# Reading the interface between a minibinder and an ArsR-type domain

A proline on one of the target's helices presents its ring to both the first and third helices of the starting binder, a 94-residue miniprotein. The target is an HTH arsR-type domain-containing protein from Actinomycetota. All structures and binding effects here are computed rather than measured, and may be mistaken.

Target sequence: MIQMPVPLYEAKAEFFRMLGHPVRIRVLELLQDGPKPVRDLLAAIEVEPSNLSQQLAVLRRSGIVTATRTGSTVVYALAGGDVAELLAAARRILAVLLADRQDLLAELRAAETTR

Starting binder: SDLVDDAEDEYFVLVVDATDAFQAAMEAGQAEEHLASVKRQFRAIEARFVAKGIAEGATEAELEFVRRLAKGAMKFLIDYLRGDLREWRRRNGQ

Backbone model:
């Protein structure tokens, strides 16, 4: 839930800090295709269920993910579509950074074979 | 397995239900009572699924998983809700 007003740059910083967890990112990526029951998220994200529970609670509290009880399970969904565009922009930025990382990895592998 | 899947589902339902009810509990002055109830519910779910697993011949790995999940999910949720309580008290002059 969004708190009482603060300067927008502080709100943005808190928003990005909340997204800055690999399990939370994976959840958002999986939910881009539509709502999913918790068992589908557990099958796709190879982490302990208590860890996933923790990350889903954080995402739910932030308002980015919704949780709906359906019989004996919980179904999770994105609250809105703008997260997909944010993730796409992040992918484009990372493509440049990973090209540099691939150069580093090639150097490390070459060093391993000098023996 | 069906045992692990069913336990996971019930733990996740409890996390959602307990989180949704906590705001009202804080407003009613019943936050600590709510936290105690949440702990009892996790222990009850764990006990039920461990007993069911033993009766059905579940592996030791499955039983350990049920126990570990209960403890981890409970610890996280209680700490998380206590954080909410501290923030609520700050905002409401307590």
């Amino acid at each position: 839930m969004i708190q009482m007003p603060v300067p927008l740059y502080e709100a943005k910083a808190e928003f990005f800090r909340m997204l800055g967890h690999p399990v939370r990112i994976r959840v958002l990526e999986l939910l881009q295709d539509g709502p999913k029951p918790v068992r589908d998220l557990l099958a796709a994200i190879e982490v302990e269920p208590s860890n996933l529970s923790q990350q889903l609670a954080v995402l739910r509290r932030s308002g980015i993910v919704t949780a709906t009880r359906t019989g004996s399970t919980v179904v999770y969904a994105l609250a809105g579509g703008d997260v997909a565009e944010l993730l796409a922009a992040a992918r484009r930025i990372l493509a440049v950074l990973l090209a540099d990382r691939q150069d580093l990895l090639a150097e490390l592998r070459a060093a391993e074979t000098t023996r | 397995s069906d045992l692990v899947d069913d336990a996971e589902d019930e733990y996740f339902v409890l996390v959602v239900d307990a989180t949704d009810a906590f705001q009202a509990a804080m407003e009613a002055g019943q936050a600590e009572e709510h936290l105690a109830s949440v702990k009892r519910q996790f222990r009850a779910i764990e006990a039920r699924f461990v007993a069911k697993g033993i009766a059905e011949g579940a592996t030791e790995a499955e039983l350990e998983f049920v126990r570990r999940l209960a403890k981890g999910a409970m610890k996280f949720l209680i700490d998380y809700l206590r954080g909410d309580l501290r923030e609520w008290r700050r905002r409401n002059g307590q």

Each round mutates the baseline, meaning the best binder so far, and is judged against it.

## The edges of the site

What do Asp2Glu and Leu69Asp together do to affinity for the target? They raise predicted affinity greatly, and both enter the baseline. Binder position 2 has no stable partner before or after. On helix 3, Asp69 rests against target Pro49 as leucine did, while binder Phe65 leaves that proline. These contacts do not explain the gain, and neither mutation can be credited alone.

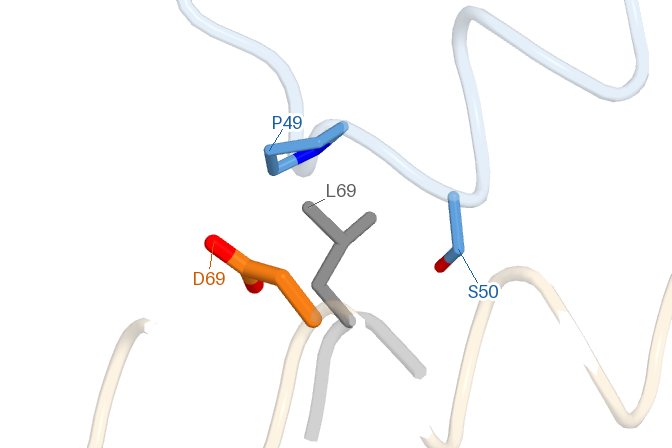
Leu69Asp near target Pro49 and Ser50, with the old side chain gray, the new one orange and target residues blue. The close-ups each come from a single predicted structure, whose polar contacts are dashed; some don't hold up in repeat predictions, and the text doesn't count them.

Does binding get better or worse with Gly72Gln and Arg91Trp? Worse, by prediction, so the baseline stays. Gln72 hydrogen-bonds to target Ser50, which glycine only grazed, while Trp91 loses arginine's faint touch on target Gln3. Binder Glu8 also leaves target Leu42, and binder Asp9 loses its hydrogen bond to target Thr73, which may outweigh the new bond.

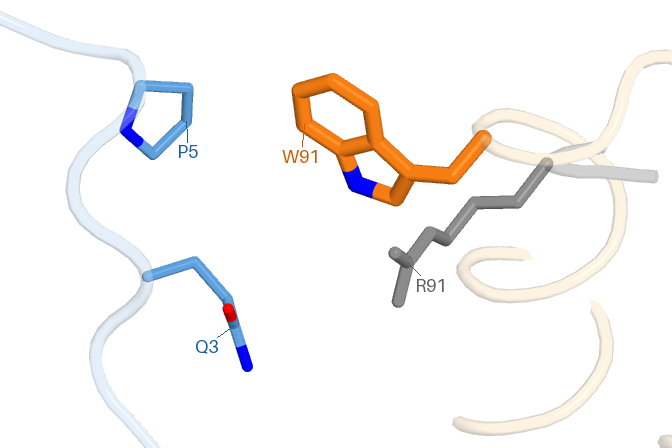
Arg91Trp near target Gln3 and Pro5.

## Facing the target's strands

How do Val13Trp and Phe76Asp affect affinity? Computed affinity falls sharply, and the pair is dropped. In the baseline, Val13 on helix 1 nestles against target Arg69, Thr73 and Val74, and Phe76 on helix 3 covers target Ser53, Gln54 and Ala57. The variant cannot be placed reliably; added bulk, added charge or both could be responsible.

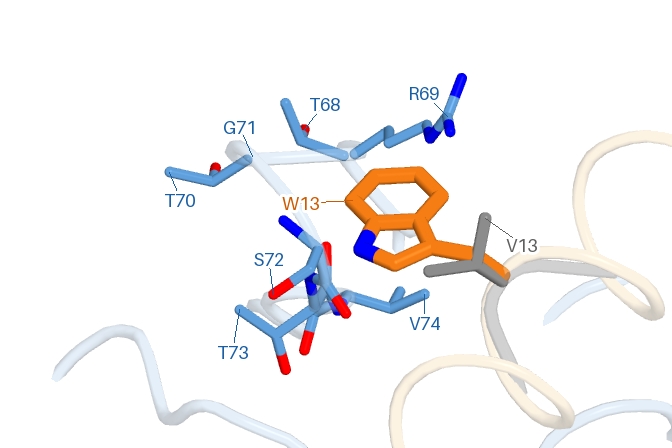
Val13Trp laid onto the earlier pose, beside the target stretch from Thr68 to Val74.

What does Val13Glu do on its own? It greatly reduces predicted affinity, so valine stays. No dependable bound arrangement emerges. Glutamate might seem a partner for target Arg69, but this spot probably needs a compact, nonpolar side chain.

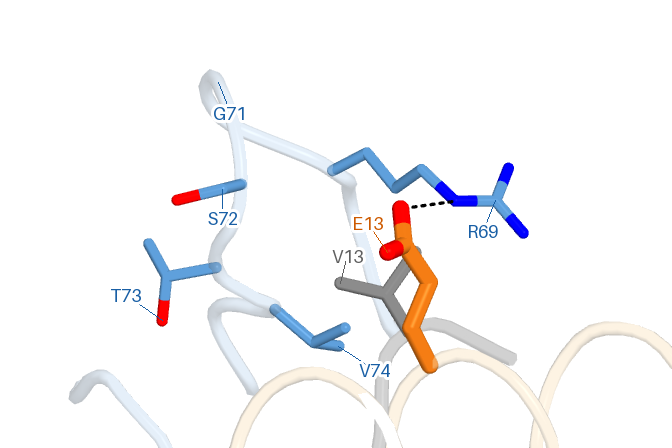
Val13Glu near target Arg69, Thr73 and Val74.

## Helix 3 beside target Glu48

Is binding better or worse with Phe65Lys? Better, the prediction says, and Lys65 joins the baseline. The phenylalanine has no lasting target contact, whereas lysine forms a salt bridge with Glu48 on a target loop. An idle ring apparently gives way to a useful charge, even though binder Phe76 slips off target Ala57.

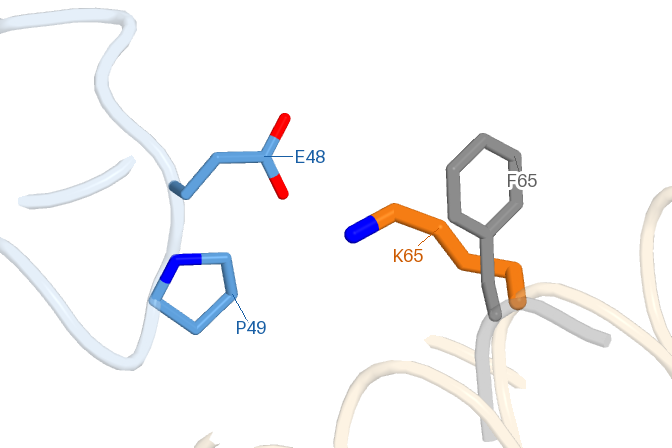
Phe65Lys near target Glu48 and Pro49.

What is the effect of Asp69Ser? Modelled affinity decreases, and Asp69 is kept. Serine removes a negative charge close to target Glu48, which looks helpful, but it only brushes target Pro49. Binder Lys65 loses its bridge to Glu48, and binder Asp5 leaves target Arg39. Perhaps Asp69 helps position Lys65, one helical turn away.

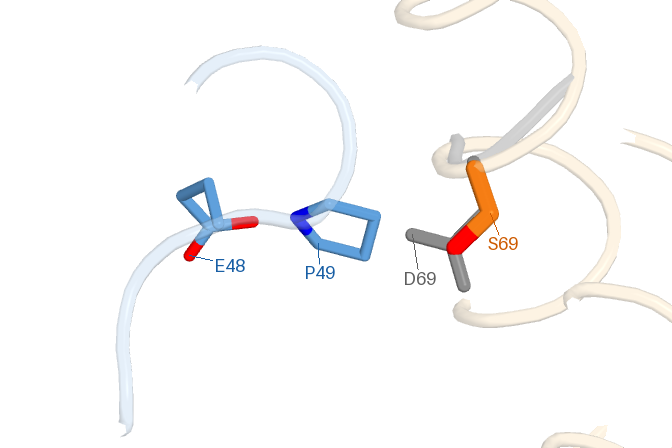
Asp69Ser near target Glu48 and Pro49.

## Helix 1 around target Arg39

What does Asp6Pro do to affinity? It lowers predicted affinity steeply and is set aside. Asp6 forms a salt bridge with target Arg39, while proline finds no steady partner. Binder Asp5, Val16 and Phe76 lose packing too, although binder Phe12 gains target Leu56. Lacking a backbone NH, proline may distort helix 1.

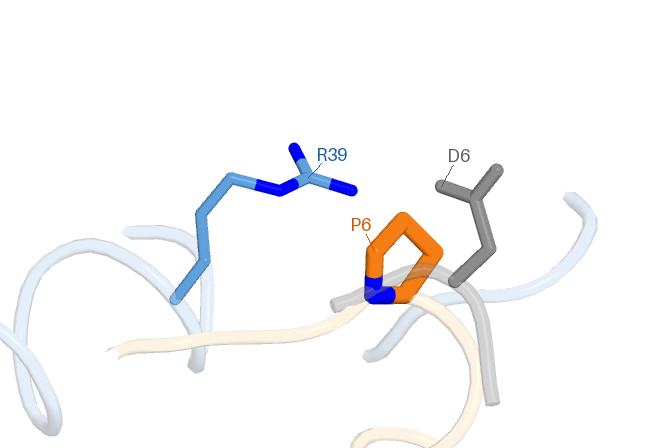
Asp6Pro near target Arg39.

How does binding change with Asp9Tyr and Phe12His? It becomes much weaker, as modelled, so neither is kept. Tyr9 trades a salt bridge with target Arg39 for packing against Val38 and Arg39. His12 leaves target Pro49 and Leu52, reaches Leu56, and hydrogen-bonds to target Ser53 and Tyr76. Binder Val13 also loses target Thr73 and Val74. The new polar bonds seem a poor exchange, though the mutations cannot be judged separately.

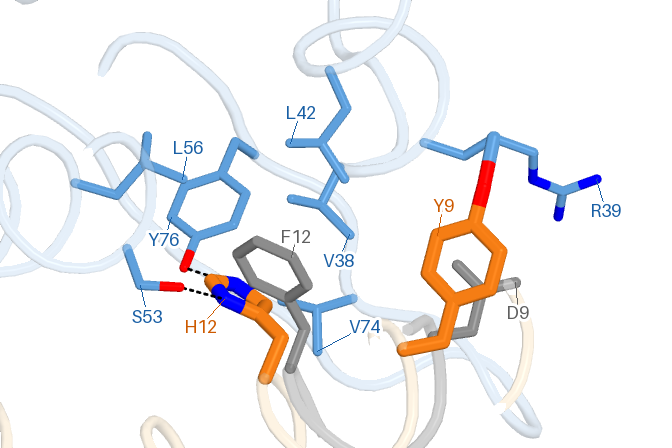
Phe12His and Asp9Tyr among target Val38, Arg39, Ser53, Leu56 and Tyr76.

How does affinity respond to Asp9Leu with Val13Tyr? It is predicted to drop heavily, and the baseline stands. The mutations replace Asp9, bridged to target Arg39, and the valine facing the strands. With no trustworthy complex to inspect, crowding by tyrosine is only a guess, though consistent with the other position 13 variants.

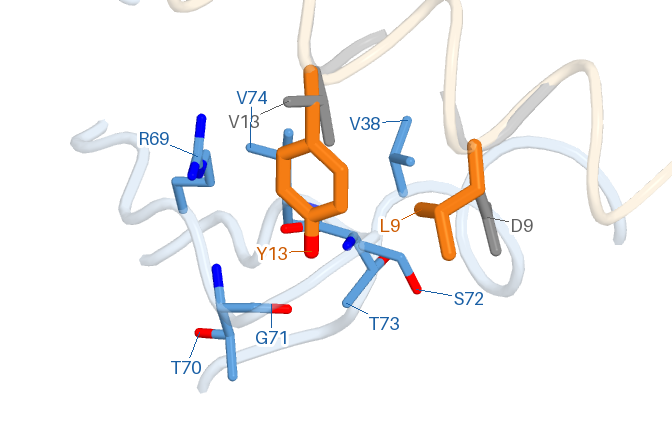
Val13Tyr and Asp9Leu laid onto the earlier pose, near target Val38, Arg69, Thr73 and Val74.

## Across the middle of the interface

What do Val13Phe and Tyr80Gln do to affinity? They cut computed affinity severely and are discarded. Baseline Tyr80 lies against target Ala57 and Arg61 and hydrogen-bonds to the latter. The variant's placement is uncertain. An oversized ring at position 13, a missing ring at 80 or both may be the cause.

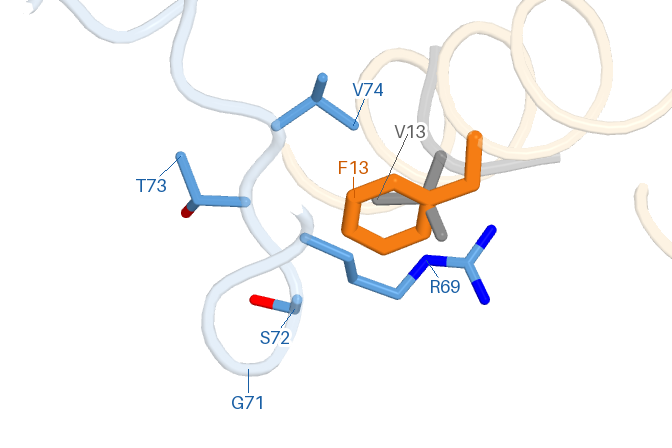
Val13Phe near target Arg69, Thr73 and Val74.

Does Phe76Leu improve or worsen binding? Predicted binding is far worse, so Phe76 remains. Leucine keeps target Gln54 but touches Ser50 instead of Ser53, and binder Tyr80 loses its hydrogen bond to target Arg61. Hydrophobicity alone seems insufficient: a broad, flat ring probably fits this target helix better.

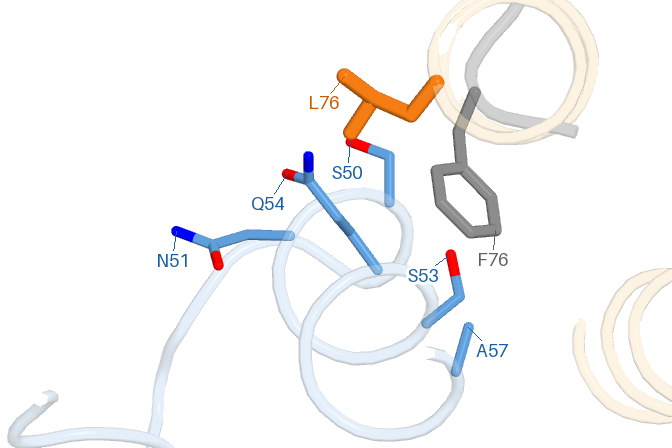
Phe76Leu near target Ser50, Ser53, Gln54 and Ala57.

What effect does Asp20Glu have? Expected affinity decreases greatly, and aspartate is retained. Asp20 on helix 1 forms a salt bridge with target Arg60, while the glutamate variant has no convincing bound position. The charge is unchanged, so side-chain length probably matters.

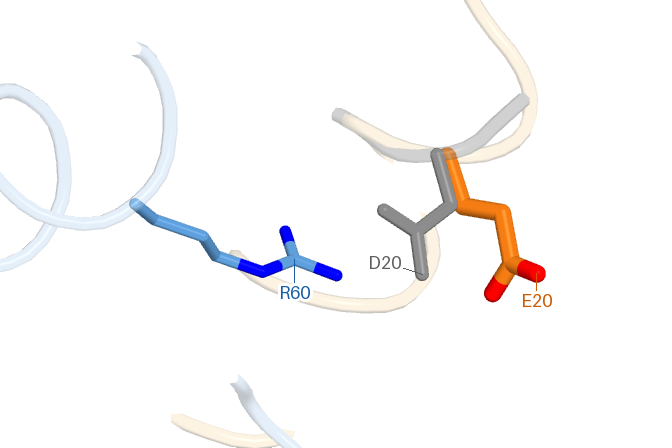
Asp20Glu laid onto the earlier pose, beside target Arg60.

What does Val16Arg do to affinity? It reduces predicted affinity drastically, so Val16 stays. Valine sits against Ala67 and Val74 on the target's strands, and the variant yields no reliable complex. A long cation plausibly fits badly on this small nonpolar patch near target Arg60 and Arg69.

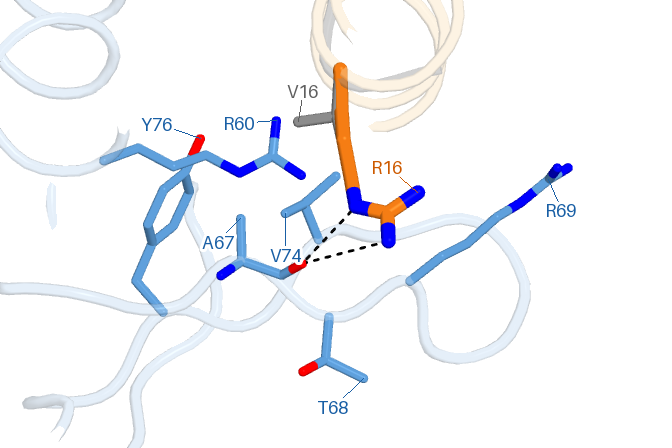
Val16Arg near target Arg60, Ala67, Arg69 and Val74.

Is binding stronger or weaker with Phe12Trp? Far weaker, by computation, and the baseline holds. Phe12 fits among target Val38, Pro49, Leu52 and Ser53. With tryptophan the binder cannot be confidently positioned, suggesting that the larger ring overfills the space.

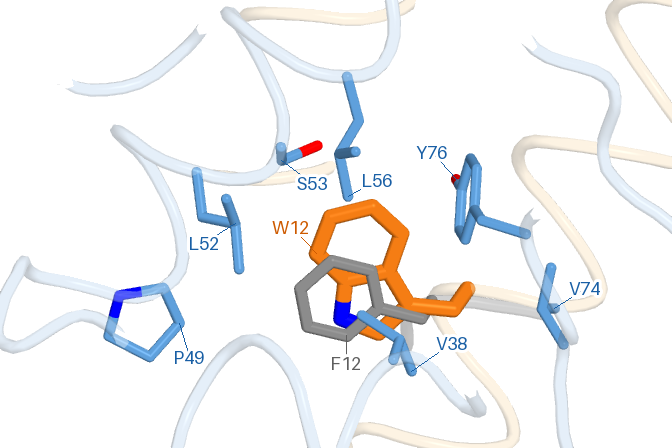
Phe12Trp among target Val38, Pro49, Leu52, Ser53 and Leu56.

## Along the rim

How does Glu8Asn affect affinity? Predicted affinity increases, and Asn8 enters the baseline. Both residues touch target Pro49, so the visible changes lie elsewhere: binder Glu2 gains a salt bridge with target Arg39 as binder Asp5 leaves it, and binder Phe12 reaches target Leu56. The shorter, neutral side chain may let helix 1 settle more favorably.

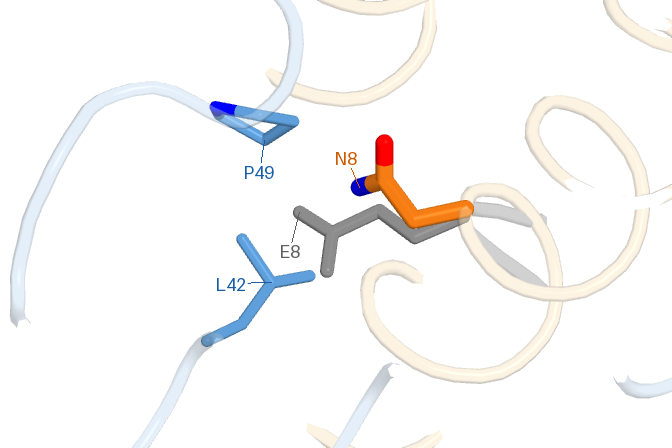
Glu8Asn near target Leu42 and Pro49.

What does Gly72Ala do to affinity? It leaves modelled affinity about the same and is not adopted. Alanine, like glycine, merely skims target Ser50, so a methyl group seems tolerated. Binder Asp5 returns to target Arg39 as Glu2 leaves it, and binder Asp9 loses its hydrogen bond to target Thr73, with little net effect.

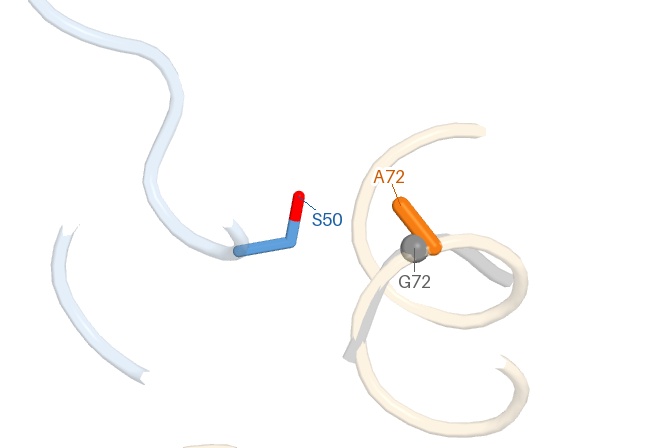
Gly72Ala near target Ser50.

Does binding get better or worse with Asp9Gly? Most likely neither, according to the prediction, so Asp9 stays. Glycine gives up the bridge to target Arg39 and the hydrogen bond to target Thr73, and binder Asp6 loses its Arg39 bridge too. A new backbone hydrogen bond between binder Glu10 and target Ser72 may compensate, along with binder Phe12 reaching target Tyr76.

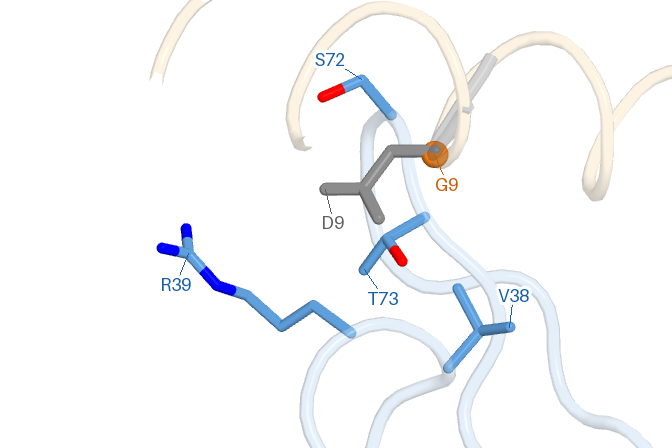
Asp9Gly near target Val38, Arg39, Ser72 and Thr73.

## Helix 3 against the target helix

What is the effect of Asp6Asn with Phe76Tyr? Computed affinity decreases, and neither is carried forward. Asn6 makes a hydrogen bond to target Arg39 in place of a salt bridge. The binder's new tyrosine keeps target Gln54 but loses Ser53 and Ala57. Either the missing charge or the added hydroxyl could account for the decline.

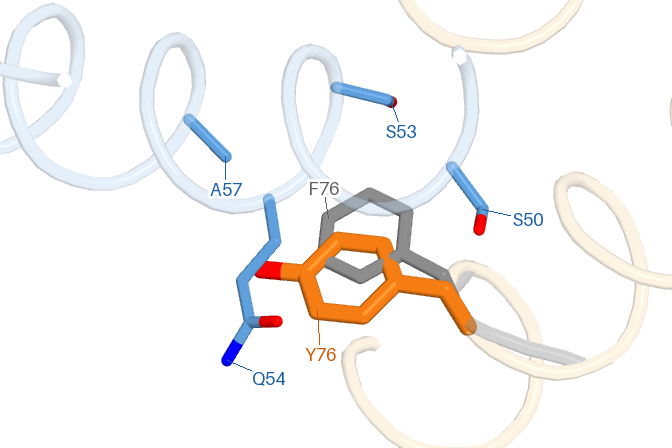
Phe76Tyr near target Ser50, Ser53, Gln54 and Ala57.

What do Asp69Ser and Phe76Pro do to affinity? They lower predicted affinity greatly, leaving the baseline unchanged. Binder Asp69 touches target Pro49 and binder Phe76 covers target Ser53, Gln54 and Ala57, but the variant's contacts are too uncertain to read. Serine is already unfavorable alone, and proline probably adds to the harm by removing the ring and bending helix 3.

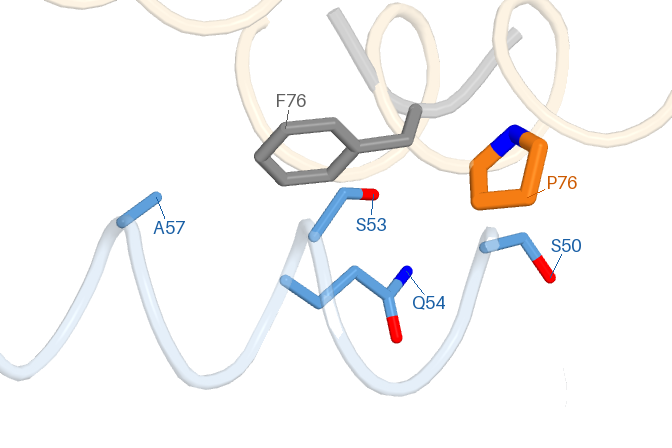
Phe76Pro near target Ser50, Ser53, Gln54 and Ala57.

## The whole interface

The best design carries Asp2Glu, Glu8Asn, Phe65Lys and Leu69Asp, and is predicted to bind far better than the start.

Final binder: SELVDDANDEYFVLVVDATDAFQAAMEAGQAEEHLASVKRQFRAIEARFVAKGIAEGATEAELEKVRRDAKGAMKFLIDYLRGDLREWRRRNGQ

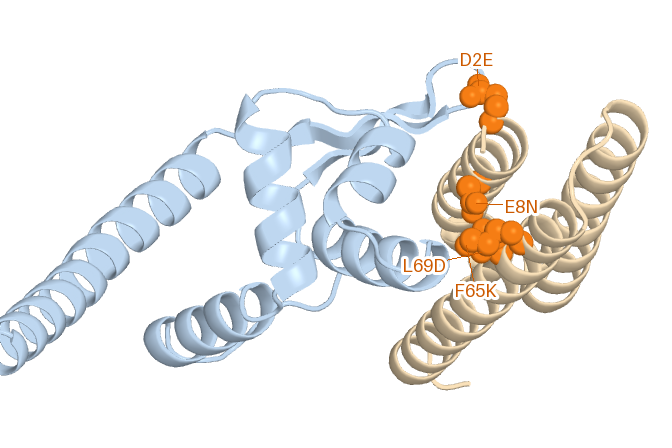
The final complex, with the target pale blue, the binder pale orange and side chains that differ from the start as orange spheres.

The predictions favor a binder with a closely sized nonpolar center: compact valines at 13 and 16 against the target's strands, and phenylalanines at 12 and 76 against its helices. Around that center they favor complementary charges, with a short Asp20 for target Arg60, Lys65 for target Glu48, and acidic residues such as Asp6 near target Arg39. Binder Asp17 and Tyr80 meet target Arg69 and Arg61 respectively, although neither is tested alone.

At the binder's rim, the predictions prefer asparagine to glutamate at 8 and aspartate to serine at 69, while tolerating glycine at 9 and alanine at 72. They argue against extra bulk or charge in the center, prolines in the contacting helices, and assuming that a conservative swap such as Asp20Glu or Phe76Leu is harmless.